Client: The target is a DUF6894 domain-containing protein from Rhizobiaceae: MPLTEMHRYFFHIRECNGLELDDEGIEFADDVAARFGAISAAKEMVVEAVTCDLKIDGRQLEVMSASGELVAVIPLRSVIKV

The starting antibody Fv is: VH: QVQLQESGPGLVKPSETLSLTCTVSGFSVSKANLHWVRQAPGKGLEWLGVIRESGSINYNTPFTSRLTISVDTSKNQFSLKLSSVTAADTAVYYCARAEHGAFEHWGQGTLVTVSS VL: EIVLTQSPDFQSVTPKEKVTITCRASQSVFTNLHWYQQKPDQSPKLLIKHADVLESGIPSRFSGSGSGTDFTLTINSLEAEDAATYYCQQISKDIYTFGQGTKLEIK

Backbone model:
């Protein structure tokens, strides 16, 4: 039985003053799964930022495929529902 | 320490196959995303194709029927074959390594002339 | 398929001037745009990656900006060795494309 092919995605963090590259990456089945994973990661970062009194504005996750294509951009503020 | 170097014949006859090899050092050919890019004299850069760490290959659309990229891990090399060449295939050919979609490392380039 | 259009095609420049080169993408590439310098008879050299990240070893007079469709490469105070051809590059749908190039020459 064939296994689902997994693809490596990179969750780069763009700050106001730079871009922090993710050189390790995370495997997901497709772009949709990676986007949901990035939304989940962004929510965790917001929780950490609130807990540590850190800024949220100007920060975003940039989801990159193994080909180097940017497939989603998730601003941290966008995952907050008020 | 990361290095790429192209090698192969500088002259190829029309209708024959252009064959080039890129020898890499400072990393394993199987652990990188490796590309071929060419530049016709006086013209811009043209991406040809990639072989990825995963083993997946993709070619630029105009070349899908003529281009083959392959890897030889035992020699730490990857190769390009372009069949049925014409004078339009005269160019400097570069191999390159990409990091996150940016070409951070380039070979020196090798000129291939297609002429009778 | 995304087309990158650079402007100008050619510019004659004076040392110490601020120089800007633009790259326009036919569709949004977000911040996924890279800039290269190529001097005659040399390989391209990466200058700016991901729109605005300066590559290690590149002089700080170079900077990049933009997102979406409009991008700019800036040389804050031109040096004579900056005479070269400059290319932008992106990836979309697993296809890599370059702009047509912008050639800078010293007056």
């Amino acid at each position: 039985m064939p296994l689902t092919e997994m693809h490596r995605y990179f969750f780069h963090i763009r700050e106001c003053n730079g871009l922090e590259l993710d050189d390790e990456g995370i495997e997901f089945a497709d772009d949709v799964a990676a986007r949901f994973g990035a939304i989940s990661a962004a929510k965790e970062m917001v929780v950490e930022a609130v807990t540590c009194d850190l800024k949220i504005d100007g920060r975003q996750l940039e989801v990159m495929s193994a080909s180097g294509e940017l497939v989603a951009v998730i601003p941290l503020r966008s995952v907050i529902k008020v | 320490q990361v290095q790429l170097q192209e090698s192969g014949p500088g002259l190829v006859k029309p209708s024959e196959t252009l064959s080039l090899t890129c020898t890499v050092s400072g990393f394993s050919v199987s652990k990188a995303n490796l590309h071929w890019v060419r530049q016709a004299p006086g013209k811009g850069l043209e991406w040809l194709g990639v072989i990825r760490e995963s083993g997946s290959i993709n070619y630029n659309t105009p070349f899908t029927s003529r281009l083959t990229i392959s890897v030889d891990t035992s020699k730490n090399q990857f190769s390009l074959k372009l069949s049925s060449v014409t004078a339009a295939d005269t160019a400097v050919y570069y191999c390159a390594r990409a990091e996150h979609g940016a070409f951070e490392h380039w070979g020196q380039g090798t000129l291939v002339t297609v002429s009778s | 398929e995304i087309v990158l259009t650079q402007s100008p095609d050619f510019q004659s420049v004076t040392p110490k001037e601020k120089v800007t080169i633009t790259c326009r993408a036919s569709q949004s590439v977000f911040t996924n745009l890279h800039w290269y310098q190529q001097k005659p008879d040399q390989s391209p050299k990466l200058l700016i990656k991901h729109a605005d990240v300066l590559e290690s070893g590149i002089p700080s007079r170079f900077s990049g900006s933009g997102s979406g469709t409009d991008f700019t490469l800036t040389i804050n105070s031109l040096e004579a060795e900056d005479a070269a051809t400059y290319y932008c590059q992106q990836i979309s749908k697993d296809i890599y494309t370059f702009g047509q190039g912008t050639k800078l020459e010293i007056k």

Consultant: All structures and effects on binding here are a model's predictions, presumably reasonable guesses but not measurements.

Client: Numbering each chain sequentially, what does heavy-chain R52Y do?

Consultant: This CDR-H2 arginine only grazes target S67. With tyrosine the modelled interface improves, and the variant becomes the incumbent, the design that further mutations build on. The ring packs against S67, probably offering a steadier surface than flexible arginine, although light-chain H50 loses its packing on target M64.

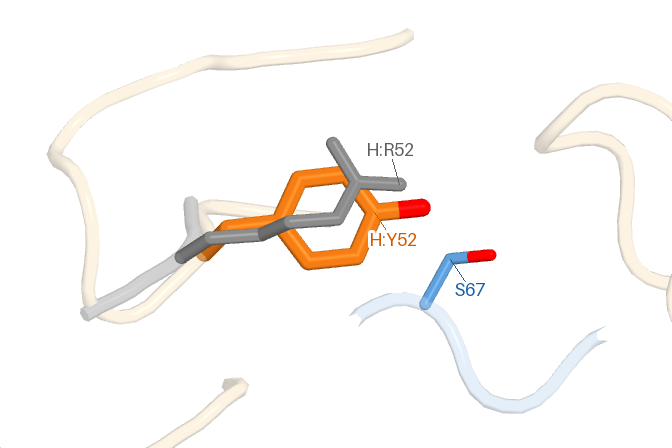
Heavy-chain R52Y beside target S67, with the old side chain gray, the new one orange and target residues blue. These views use one predicted model apiece and draw its polar contacts as dashes; the text goes by what most predictions agree on, which may be fewer bonds.

Client: And light-chain I91H?

Consultant: I91, in CDR-L3, lightly touches the target loop at S67, G68 and E69. The modelled interface deteriorates sharply. No reliable pose emerges, but a polar ring may fit poorly so near the loop.

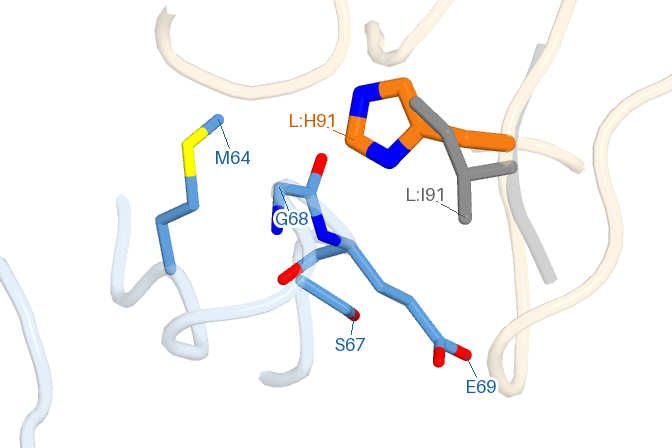
Light-chain I91H, overlaid on the incumbent's pose, with target M64, S67, G68 and E69.

Client: What about its neighbour, light-chain S92Y?

Consultant: The serine brushes target E69. The modelled interface is essentially unchanged, so the incumbent stays. Tyrosine also just brushes E69, its extra bulk apparently finding little to do.

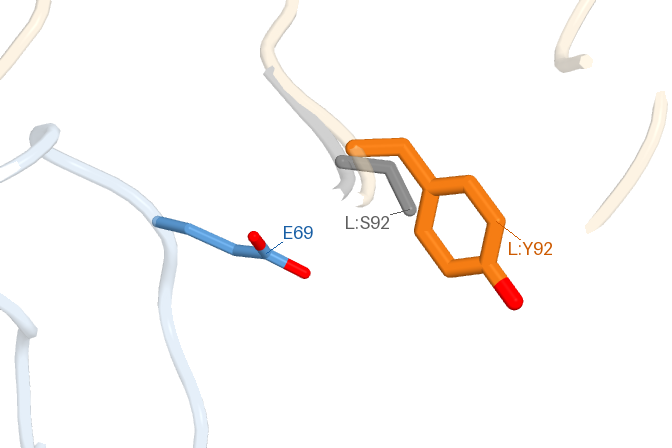
Light-chain S92Y near target E69.

Client: Suppose heavy-chain H100V comes with light-chain K93H?

Consultant: H100, in CDR-H3, packs against target F10, H12, L21 and M64 and hydrogen-bonds to D23. K93, in CDR-L3, makes a backbone hydrogen bond to target E69. Together the mutations make the modelled interface deteriorate severely, leaving no dependable pose. Valine lacks histidine's flat ring and polar nitrogens, but either mutation could be responsible.

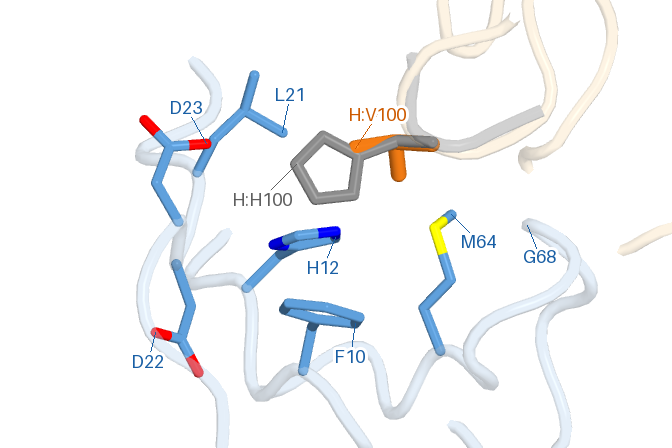
Heavy-chain H100V, overlaid on the incumbent's pose, with target F10, H12, L21, D23 and M64.

Client: How about light-chain F30V with Y96F?

Consultant: F30, in CDR-L1, rests on target L70 and V73, while Y96, in CDR-L3, hydrogen-bonds to the backbone of target S67. The modelled interface holds about level, and neither mutation is kept. Valine reaches the same hydrophobic pair, phenylalanine loses the hydrogen bond, and light-chain H50 regains target M64. Gains and losses may cancel.

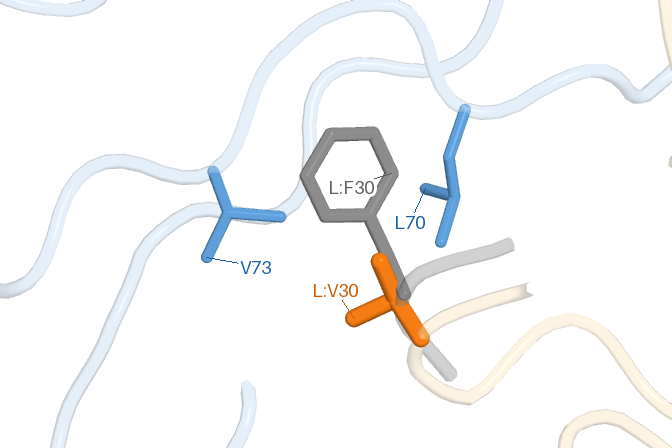
Light-chain F30V with target L70 and V73.

Client: What happens with light-chain V29N?

Consultant: V29, in CDR-L1, has only marginal contact with target L70. The modelled interface improves, making this the incumbent. Asparagine is just as marginal there, and light-chain N32 loses a hydrogen bond to the backbone of target G68, so the contacts do not explain the gain.

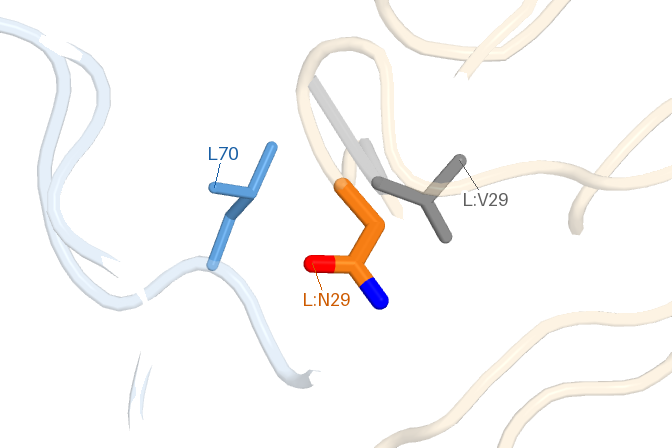
Light-chain V29N near target L70.

Client: And light-chain N32S together with I91V?

Consultant: N32, in CDR-L1, lies against target L70, and I91 now packs against target G68 and E69. This pair improves the modelled interface, and both mutations join the incumbent. Serine only skims target M64, G68 and L70, while valine packs along S67, G68 and E69. Light-chain D94 loses a hydrogen bond to S67 but also escapes the like charge of E69. Smaller side chains may let the target loop settle better, though neither can take the credit alone.

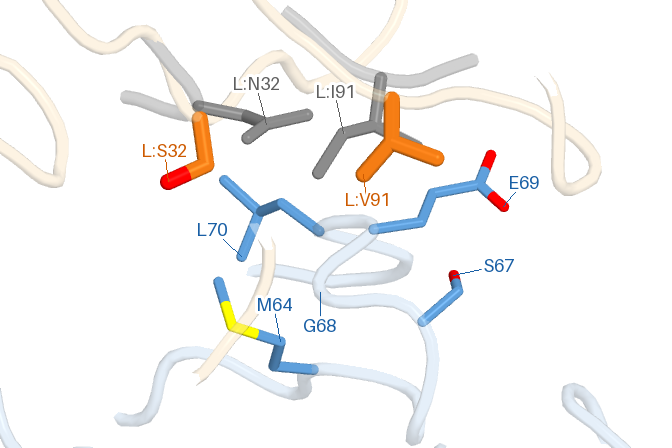
Light-chain N32S and I91V with target M64, S67, G68, E69 and L70.

Client: What does light-chain V53A do?

Consultant: V53, in CDR-L2, sits against target L19. The modelled interface deteriorates greatly, and the binder's placement becomes uncertain. Alanine is probably too short to cover that leucine.

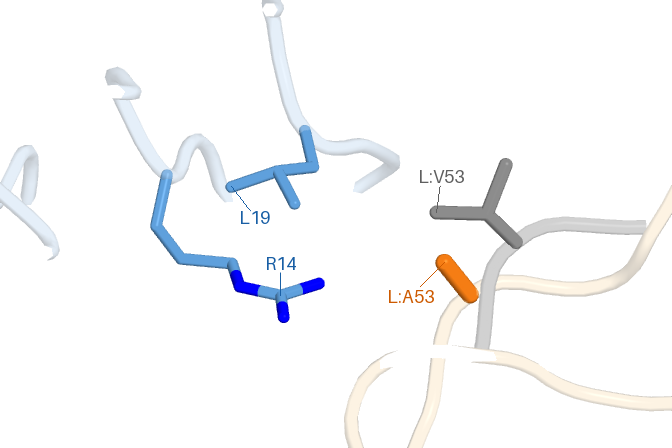
Light-chain V53A with target R14 and L19.

Client: And heavy-chain H100A?

Consultant: The histidine still contacts target F10, H12, L21, M64 and D23. Here the modelled interface deteriorates steeply, with no trustworthy pose. This single mutation suggests that the ring matters in itself, probably because it combines broad packing with a hydrogen bond to aspartate.

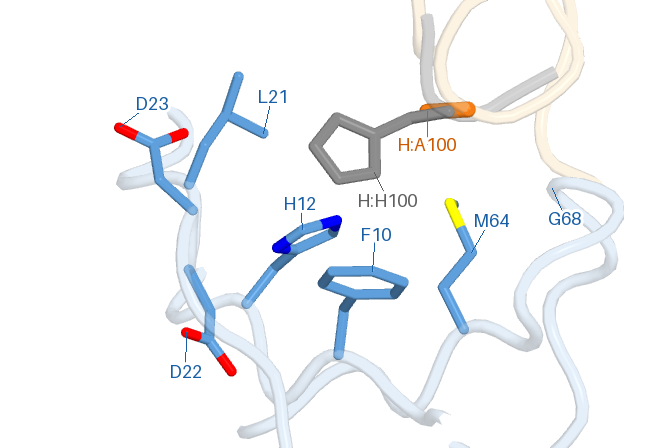
Heavy-chain H100A with target F10, H12, L21, D23 and M64.

Client: How does light-chain K93N fare?

Consultant: K93 holds target E69 through a backbone hydrogen bond. The modelled interface deteriorates badly, and no pose is convincing. Asparagine has the same backbone, so that bond alone does not explain the loss. Lysine's positive charge may help near the glutamate.

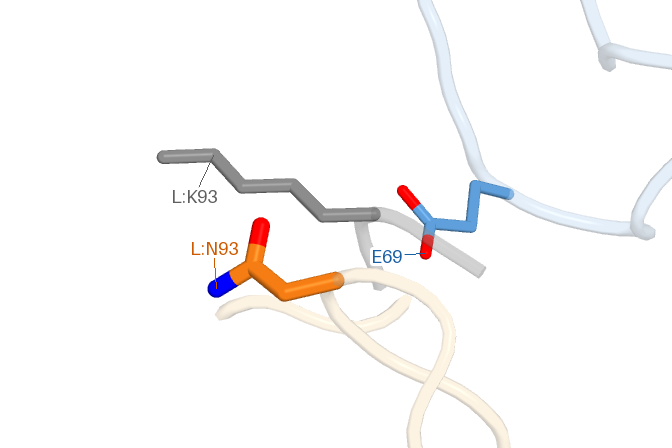
Light-chain K93N beside target E69.

Client: What about light-chain S32L?

Consultant: S32 makes faint contact with target M64, G68 and L70. The result is a large deterioration of the modelled interface. Leucine packs against L70, but light-chain F30 loses target A72, and light-chain H50 loses its backbone hydrogen bond to target R14. The added bulk seems to displace neighbouring contacts.

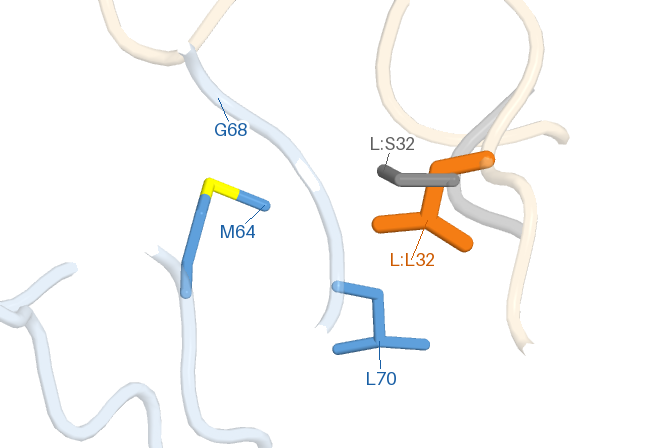
Light-chain S32L with target M64, G68 and L70.

Client: And light-chain H50Y?

Consultant: H50, in CDR-L2, has that backbone bond to target R14 and packs against L19 and M64. With tyrosine, the modelled interface deteriorates sharply. The new residue keeps R14 and L19 but trades M64 for L21, while heavy-chain H100 loses target L21 and its bond to D23. The larger ring plausibly intrudes on H100's site.

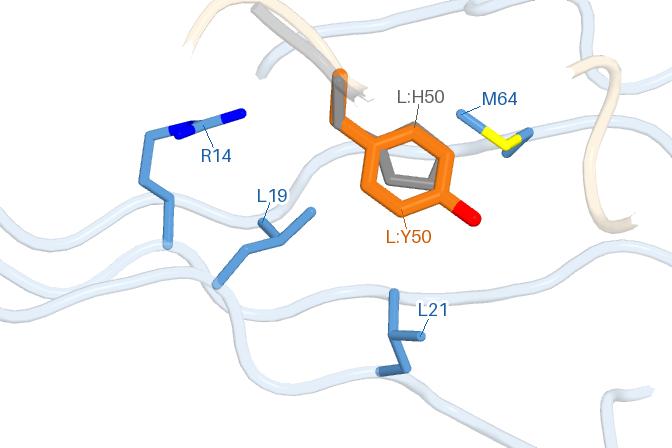
Light-chain H50Y with target R14, L19, L21 and M64.

Client: What comes of light-chain K93V?

Consultant: The lysine's contact is again its backbone bond to target E69. The modelled interface deteriorates severely, without a credible pose. Valine, like asparagine and mostly neutral histidine, lacks lysine's reach and charge, which could account for the pattern here.

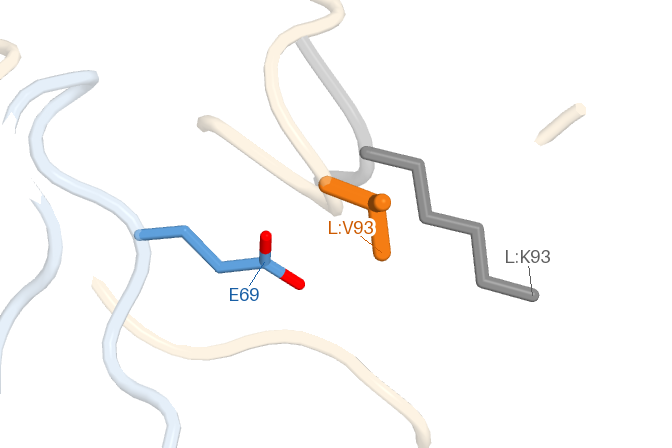
Light-chain K93V, overlaid on the incumbent's pose, beside target E69.

Client: Suppose heavy-chain Y52L is paired with light-chain S32Y?

Consultant: Y52 leans on target S67, and S32 skims target M64, G68 and L70. The modelled interface deteriorates by a wide margin. Leucine scarcely reaches S67. The new tyrosine packs against target H12, E62, M64 and L70 and hydrogen-bonds to E62, and light-chain D94 regains its bond to S67. However, heavy-chain H100 loses target H12 and L21. Crowding at position 32 would agree with S32L, though the heavy-chain mutation may contribute.

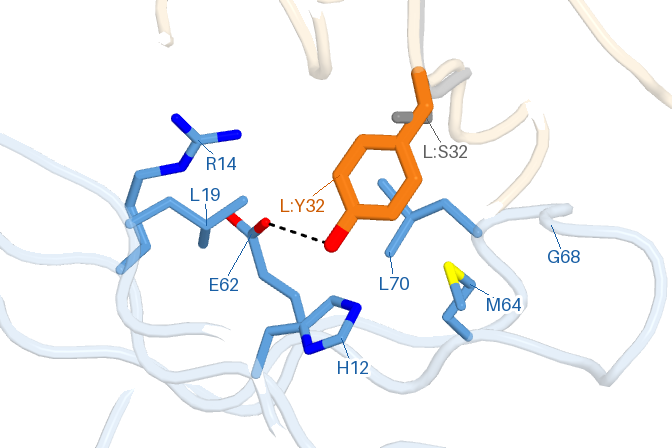
Light-chain S32Y with target H12, E62, M64 and L70.

Client: And heavy-chain Y52F with G101A?

Consultant: Y52 packs against target S67, while G101, in CDR-H3, grazes S67 and G68. The modelled interface deteriorates, so the incumbent stands. Phenylalanine keeps S67, alanine meets G68 and light-chain D94 bonds to S67, but heavy-chain H100 loses its bond to target D23. The added methyl may nudge the adjacent histidine, although its effect cannot be separated from that of the missing hydroxyl.

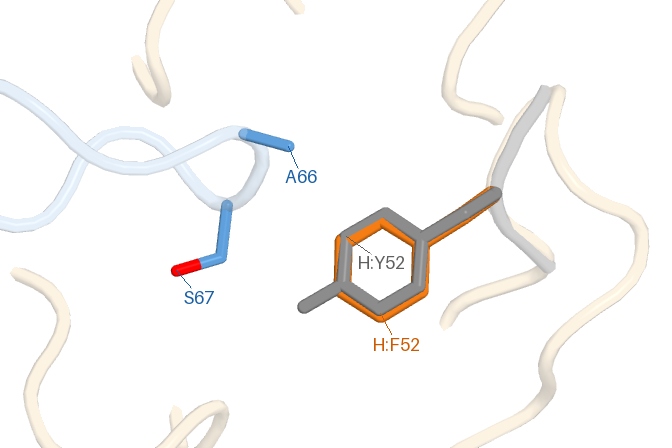
Heavy-chain Y52F with target A66 and S67.

Client: Which design comes out best overall?

Consultant: The variant carrying heavy-chain R52Y and light-chain V29N, N32S and I91V. Its modelled interface improves greatly on the start and is confidently predicted.

Its sequence is: VH: QVQLQESGPGLVKPSETLSLTCTVSGFSVSKANLHWVRQAPGKGLEWLGVIYESGSINYNTPFTSRLTISVDTSKNQFSLKLSSVTAADTAVYYCARAEHGAFEHWGQGTLVTVSS VL: EIVLTQSPDFQSVTPKEKVTITCRASQSNFTSLHWYQQKPDQSPKLLIKHADVLESGIPSRFSGSGSGTDFTLTINSLEAEDAATYYCQQVSKDIYTFGQGTKLEIK

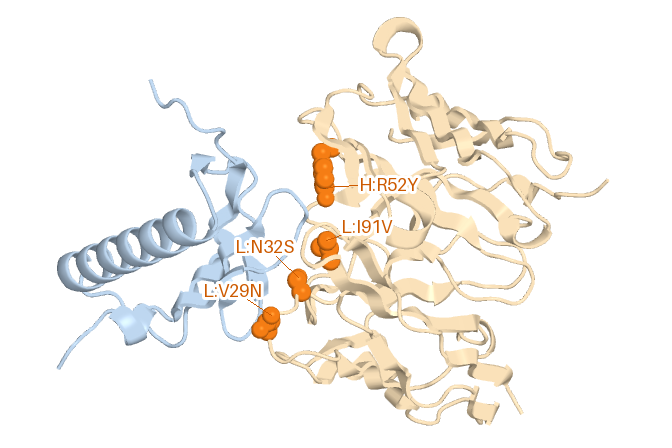
The final complex, with the target pale blue, the binder pale orange and side chains that differ from the start as orange spheres.

Client: What does this target want from a binder?

Consultant: The predictions favor histidine at heavy-chain 100, covering target F10, H12, L21 and M64 while bonding to D23. Nearby, they favor light-chain H50 and V53 against target L19, with light-chain D52 forming a salt bridge to target R14, though D52 is never varied.

Along the target loop from A66 to L70, they favor tyrosine at heavy-chain 52, lysine at light-chain 93, and the compact pairing of light-chain S32 and V91. Light-chain N29 helps for unclear reasons. Heavy-chain N33 and light-chain S92 and Y96 add hydrogen bonds, and light-chain F30 covers target L70 to V73, although those light-chain positions tolerate some change.

The predictions argue against trimming heavy-chain H100 or light-chain V53, replacing light-chain K93, or adding bulk at light-chain 32, 50 or 91. Extra contacts appear to be a poor trade when they disturb those of heavy-chain H100.